# Mutating a nanobody against a clostridial Se/S carrier-like protein

The starting design was a nanobody set against the strands, C-terminal tail and a helix of a putative Se/S carrier protein-like domain-containing protein from Clostridia. All structures and binding effects here were computed, not measured.

Target sequence: MLDKEFYVLAFDSTHYAINTEKKLKEHLKIETIPTPREISTSCGLSIKFGVELLDKVMELVKEDLNNMKLYRIVREGIKKNVYPMSI

Starting nanobody: QVQLQESGGGLVQAGGSLRLSCAASGRSFGINAMGWFRQAPGKEREFVAAINIVVGKPKYVDSVKGRFTISRDNSKNTVYLEMNSLKPEDTAVYYCGAVDPGSYYLTRPSDADYWGQGTQVTVSS

Numbering is sequential along each chain, not by an antibody scheme. In CDR1, R27 formed a salt bridge with target E76, and F29 lay against target V74 and Y83. Binder N32, N52 and G102 hydrogen-bonded to target S86. Around them, binder V54 met target M58 and M85, P101 met target Y83 and M85, and V55 and Y104 rested on target I87. Framework R72 and N74 engaged target D55.

Each trial modified the working design, meaning the best one so far.

## Trial 1: R27D+S103N

R27D+S103N gave a predicted binder about equivalent to the start and was not kept. D27 lost the salt bridge to target E76, and binder P101 left target M85. N103, like the serine, only grazed target S86. The salt bridge appeared dispensable in this combination.

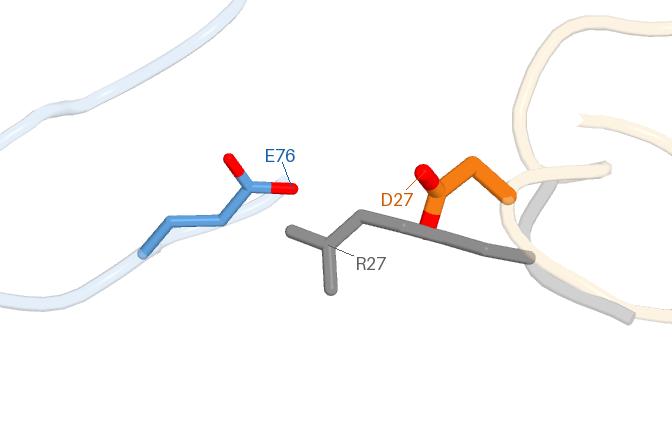
R27D beside target E76, with the old side chain gray, the new one orange and target residues blue. Each close-up shows one of several predicted models, with close polar atoms joined by dashes; only those that persist from model to model count as bonds in the text.

## Trial 2: G102P

The G102P variant's predicted affinity decreased. Glycine's backbone had hydrogen-bonded to target S86, and the variant could not be placed reliably. Proline restricts the backbone, which may have suited this version of the loop poorly.

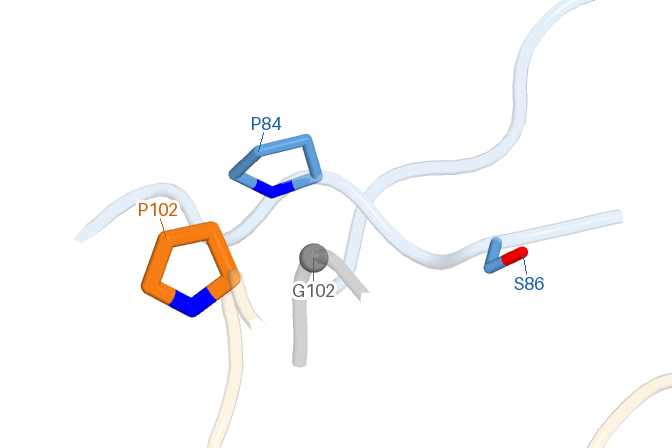
G102P with target P84 and S86.

## Trial 3: N32W+V55M

With N32W+V55M, the nanobody was expected to bind far less readily. N32 had bonded to the backbone of target S86, and V55 had touched target I87. No dependable pose emerged; either larger side chain could have disturbed the fit around the tail.

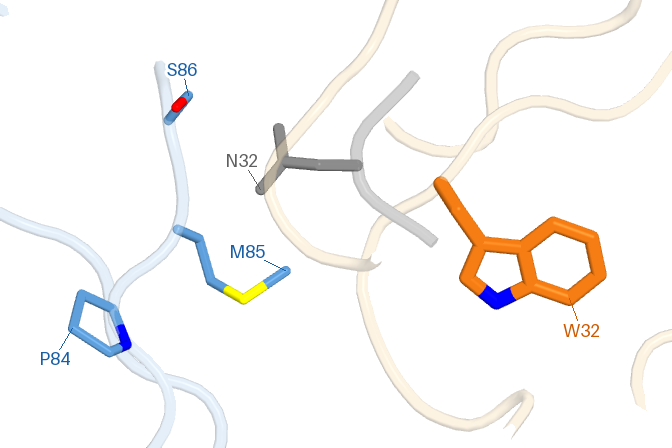
N32W with target P84, M85 and S86.

## Trial 4: R27A

Between R27A and the working design, the prediction strongly favored the working design. Alanine could not pair with target E76, and the binding mode became uncertain. Trial 1 had tolerated losing that salt bridge, so its loss alone did not explain the drop.

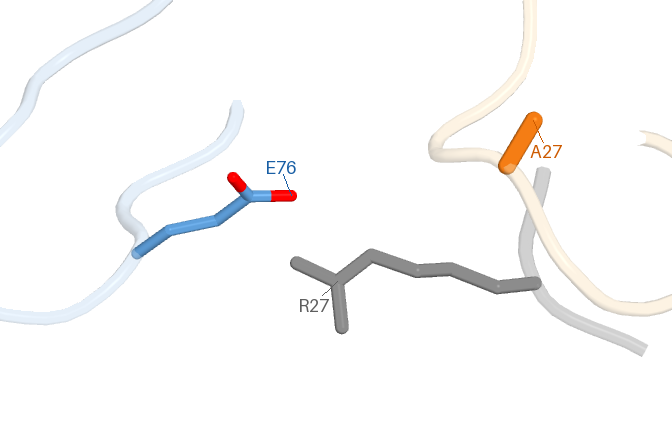
R27A with target E76.

## Trial 5: R27Y+G30A+P101L+S103R

For R27Y+G30A+P101L+S103R, modelled affinity was compromised. The set replaced the partner of target E76 and the proline against target Y83 and M85, and enlarged two residues at the interface's edge. The pose was unreliable, and no single mutation could be blamed.

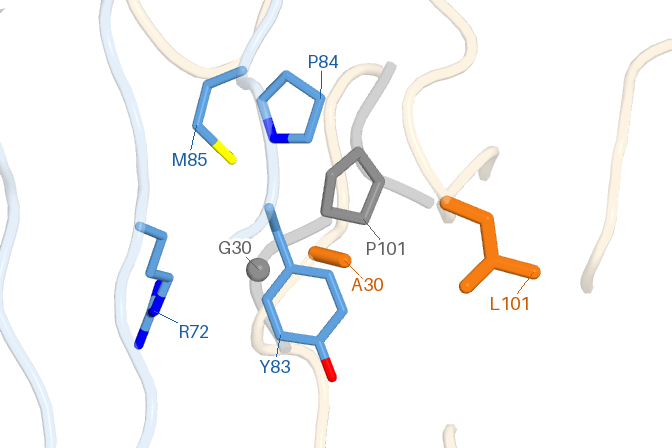
P101L and G30A overlaid on the earlier pose, with target R72, Y83, P84 and M85.

## Trial 6: R27N+G102V

R27N+G102V made a poorer predicted binder than the working design. The old residues had bonded to target E76 and S86; the new ones could not be confidently located. Branched valine may have hindered the loop, but its effect was not isolated.

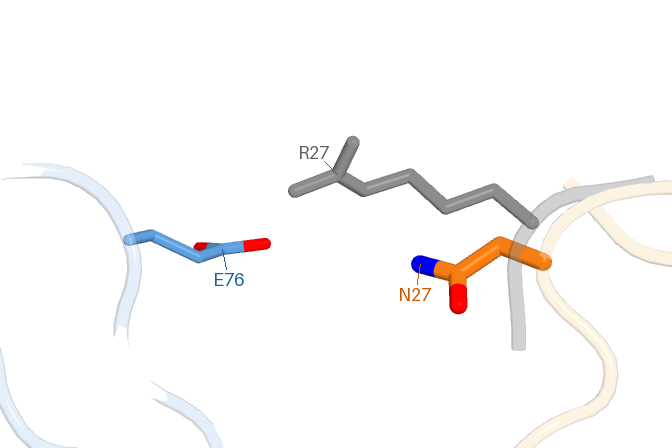
R27N overlaid on the earlier pose, with target E76.

## Trial 7: V54L

The V54L variant's computed affinity fell sharply. Valine had nestled against target M58 and M85, whereas leucine gave no trustworthy pose. Both are hydrophobic, so this patch probably selected for size and shape.

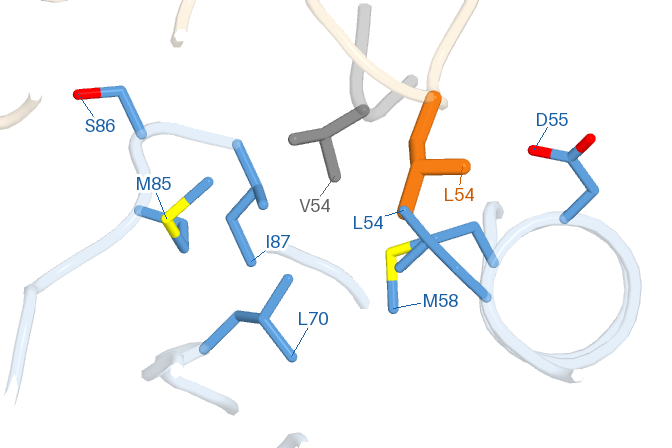
V54L overlaid on the earlier pose, with target residues including M58, L70 and M85.

## Trial 8: G102P+Y104S

With G102P+Y104S, the nanobody was predicted to bind more readily, and this became the working design. P102 kept the backbone hydrogen bond to target S86. S104 gave up tyrosine's packing on target S86 and I87, while binder N74 gained a backbone hydrogen bond to target D55.

Since G102P alone had hurt, Y104S made the difference in that background. Perhaps the smaller residue let the stiffened loop settle.

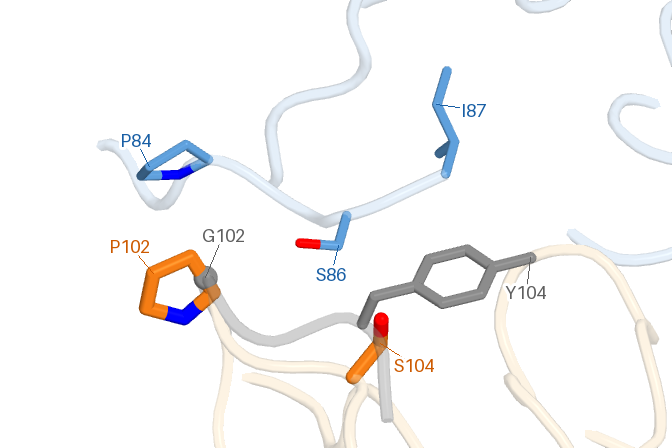
G102P and Y104S with target P84, S86 and I87.

## Trial 9: F29L+V55L

Of F29L+V55L and the working design, the latter was by far the better predicted binder. F29 had leaned on target Y83, and V55 on target L65 and I87. The variant had no convincing pose, suggesting that hydrophobicity alone was insufficient at one or both sites.

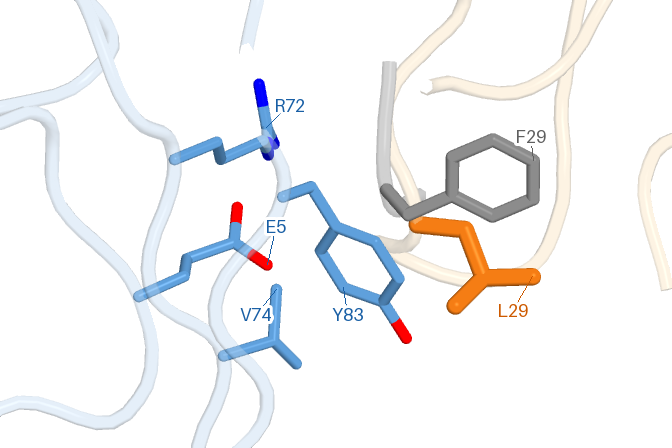
F29L with target E5, R72, V74 and Y83.

## Trial 10: R27G+F29Y+G30T+N32F

R27G+F29Y+G30T+N32F severely compromised predicted affinity, leaving the placement uncertain. Phenylalanine could not reproduce N32's side-chain hydrogen bond to target S86. That was a plausible cause, though the other mutations, near target R72, E76 and Y83, could also have contributed.

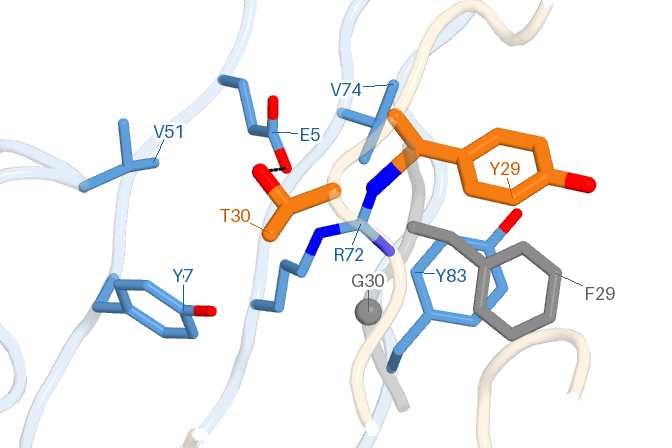
F29Y and G30T with target residues including R72, V74 and Y83.

## Trial 11: P101F

Relative to the working design, P101F made a poorer predicted binder. Phenylalanine traded proline's contact with target M85 for Y83 and P84, and binder F29 and V54 gained packing. However, binder P102 lost its backbone hydrogen bond to target S86, which may have outweighed those additions.

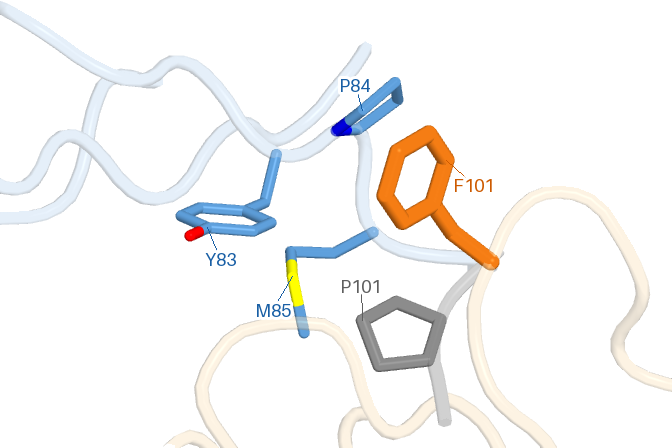
P101F with target Y83, P84 and M85.

## Trial 12: V55A

The V55A variant's expected affinity decreased greatly. Valine had reached target L65 and I87, and no reliable pose survived its replacement. Alanine's lone methyl group was probably too small for that hydrophobic patch.

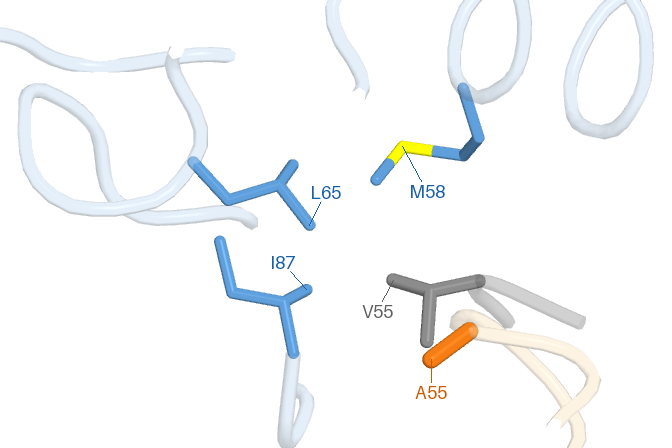
V55A with target M58, L65 and I87.

## Trial 13: P101S

Carrying P101S, the nanobody bound more readily in the prediction, and the mutation was kept. Proline had rested on target M85, while serine made no persistent contact. Instead, binder N32 picked up target M85, and V54 reached target L70 and I87.

Binder D73 also moved away from the like-charged target D55, although N74 lost some contact there. A more flexible CDR3 may have let the interface readjust.

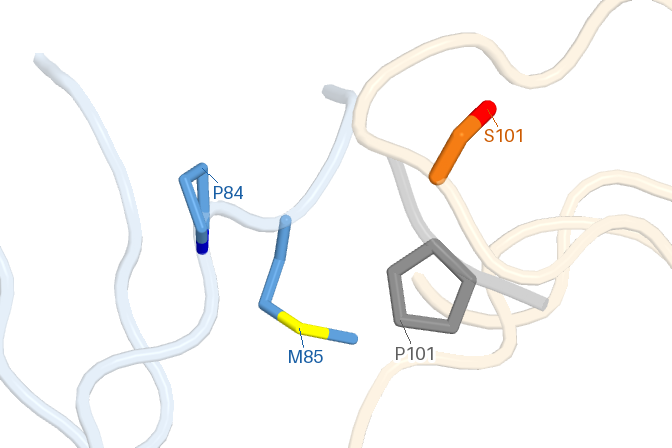
P101S with target P84 and M85.

## Trial 14: G30T

Between G30T and the working design, the better modelled binder was the working design. Threonine packed against target Y83, which glycine had only brushed, but binder V54 lost target L70. The local gain may have cost a better fit elsewhere.

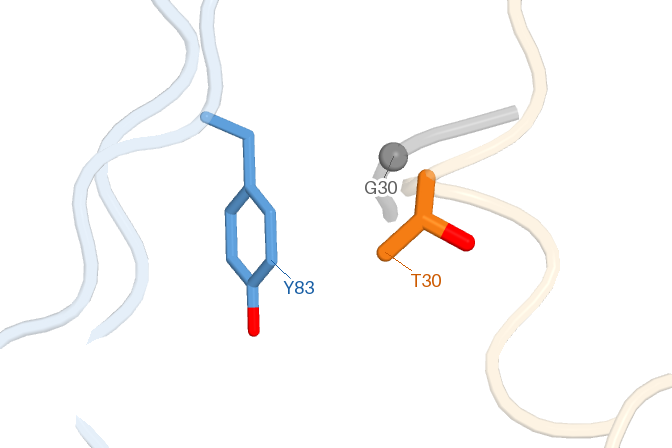
G30T with target Y83.

## Trial 15: F29G+A33D+R108S+D113S

For F29G+A33D+R108S+D113S, predicted affinity improved, and all four were carried forward. G29 exchanged the ring's packing on target R72, V74 and Y83 for a backbone hydrogen bond to target R72. Binder N74 regained its fuller contact with target D55, although the D73 repulsion returned and R27, N32 and V54 shed contacts.

The other three positions had no lasting target contact before or after. Glycine may have allowed a closer backbone approach, but the credit belonged to the set.

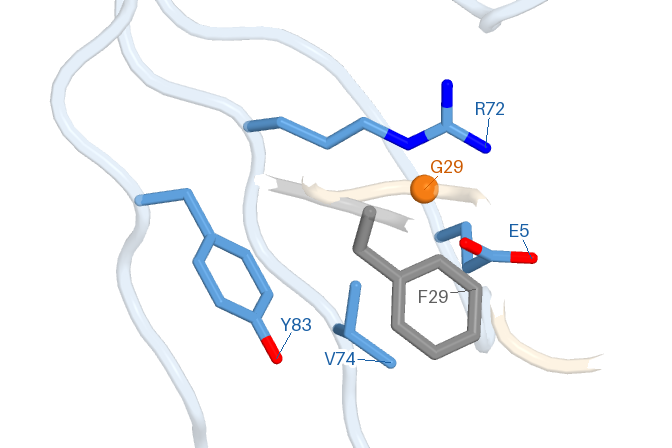
F29G with target E5, R72, V74 and Y83.

## Trial 16: Y105P

Y105P made a better predicted binder and joined the working design. Neither residue held onto the target. Near target D55, both the repulsion from binder D73 and the backbone hydrogen bond from N74 disappeared. Proline may have shaped CDR3 favorably, but the contacts offered no clear explanation.

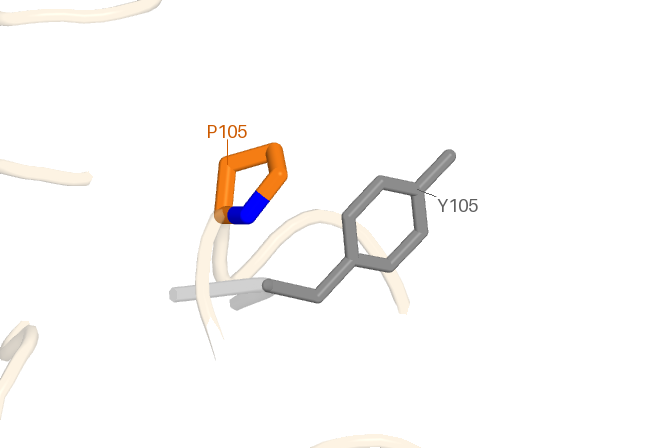
Y105P, with no target residue near enough to draw.

## Trial 17: N32L

The N32L variant's computed affinity dropped steeply. Leucine lay against target M85 and S86 but lacked asparagine's hydrogen bond to the S86 backbone. Binder G29, N74 and S101 also lost contacts with target R72, D55 and M85, respectively. As the two side chains are similar in size, the polar amide probably mattered.

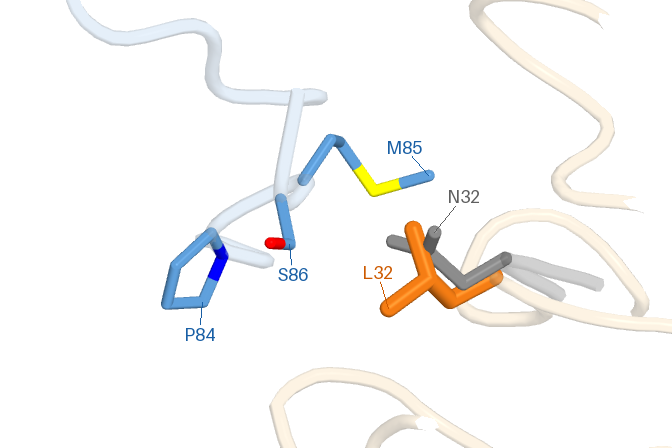
N32L with target P84, M85 and S86.

## Trial 18: N32R+S103P

With N32R+S103P, the nanobody was expected to bind much less readily and had no dependable pose. N32 had hydrogen-bonded to target S86, which S103 only skimmed. Arginine can donate hydrogen bonds but may have been too long, and proline could also have distorted CDR3.

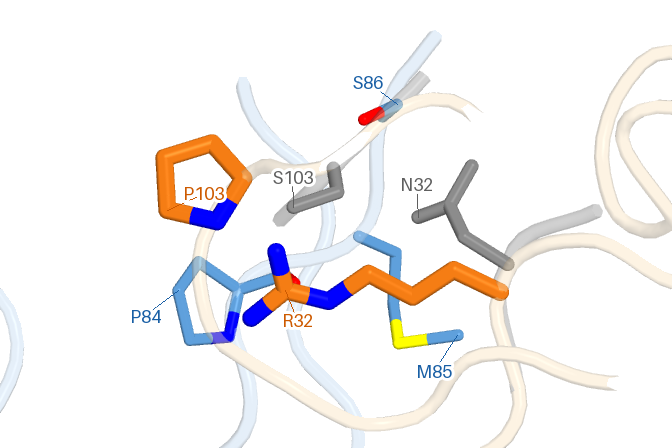
N32R and S103P with target P84, M85 and S86.

## The final design

The best design came from trial 16 and was predicted to bind far better than the start, with a confidently modelled interface. It carried F29G+A33D+P101S+G102P+Y104S+Y105P+R108S+D113S.

Final sequence: QVQLQESGGGLVQAGGSLRLSCAASGRSGGINDMGWFRQAPGKEREFVAAINIVVGKPKYVDSVKGRFTISRDNSKNTVYLEMNSLKPEDTAVYYCGAVDSPSSPLTSPSDASYWGQGTQVTVSS

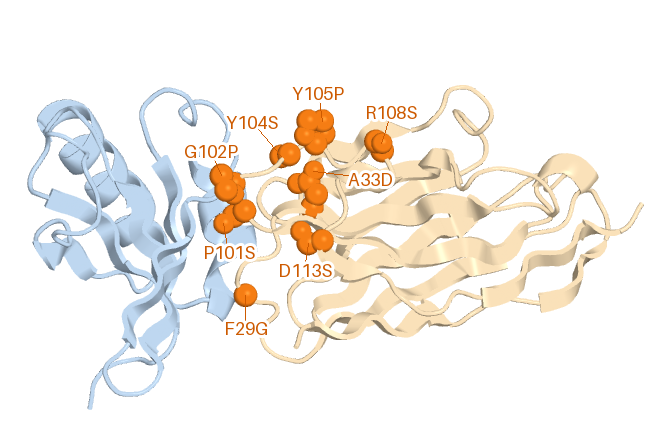
The final complex, with the target pale blue, the binder pale orange and side chains that differ from the start as orange spheres.

## What this target wanted from a binder

The predictions favored hydrogen bonds to the target's tail. In the final complex, binder N32, N52 and the P102 backbone held target S86, and S101 now bonded to the backbone of target P84. Valines at binder positions 54 and 55 covered target M58, M85 and I87. Further out, binder R27 paired with target E76, the G29 backbone with target R72, and framework R72 and N74 with target D55. Binder N52, R72 and N74 were never varied, so their importance went untested.

In CDR3, the predictions preferred serine at 101, proline at 105, and proline at 102 when accompanied by serine at 104. They disfavored phenylalanine at 101, threonine at 30, alanine at 27, and every variant that replaced N32 or resized either valine. Extra packing did not help when a hydrogen bond to target S86 was lost with it.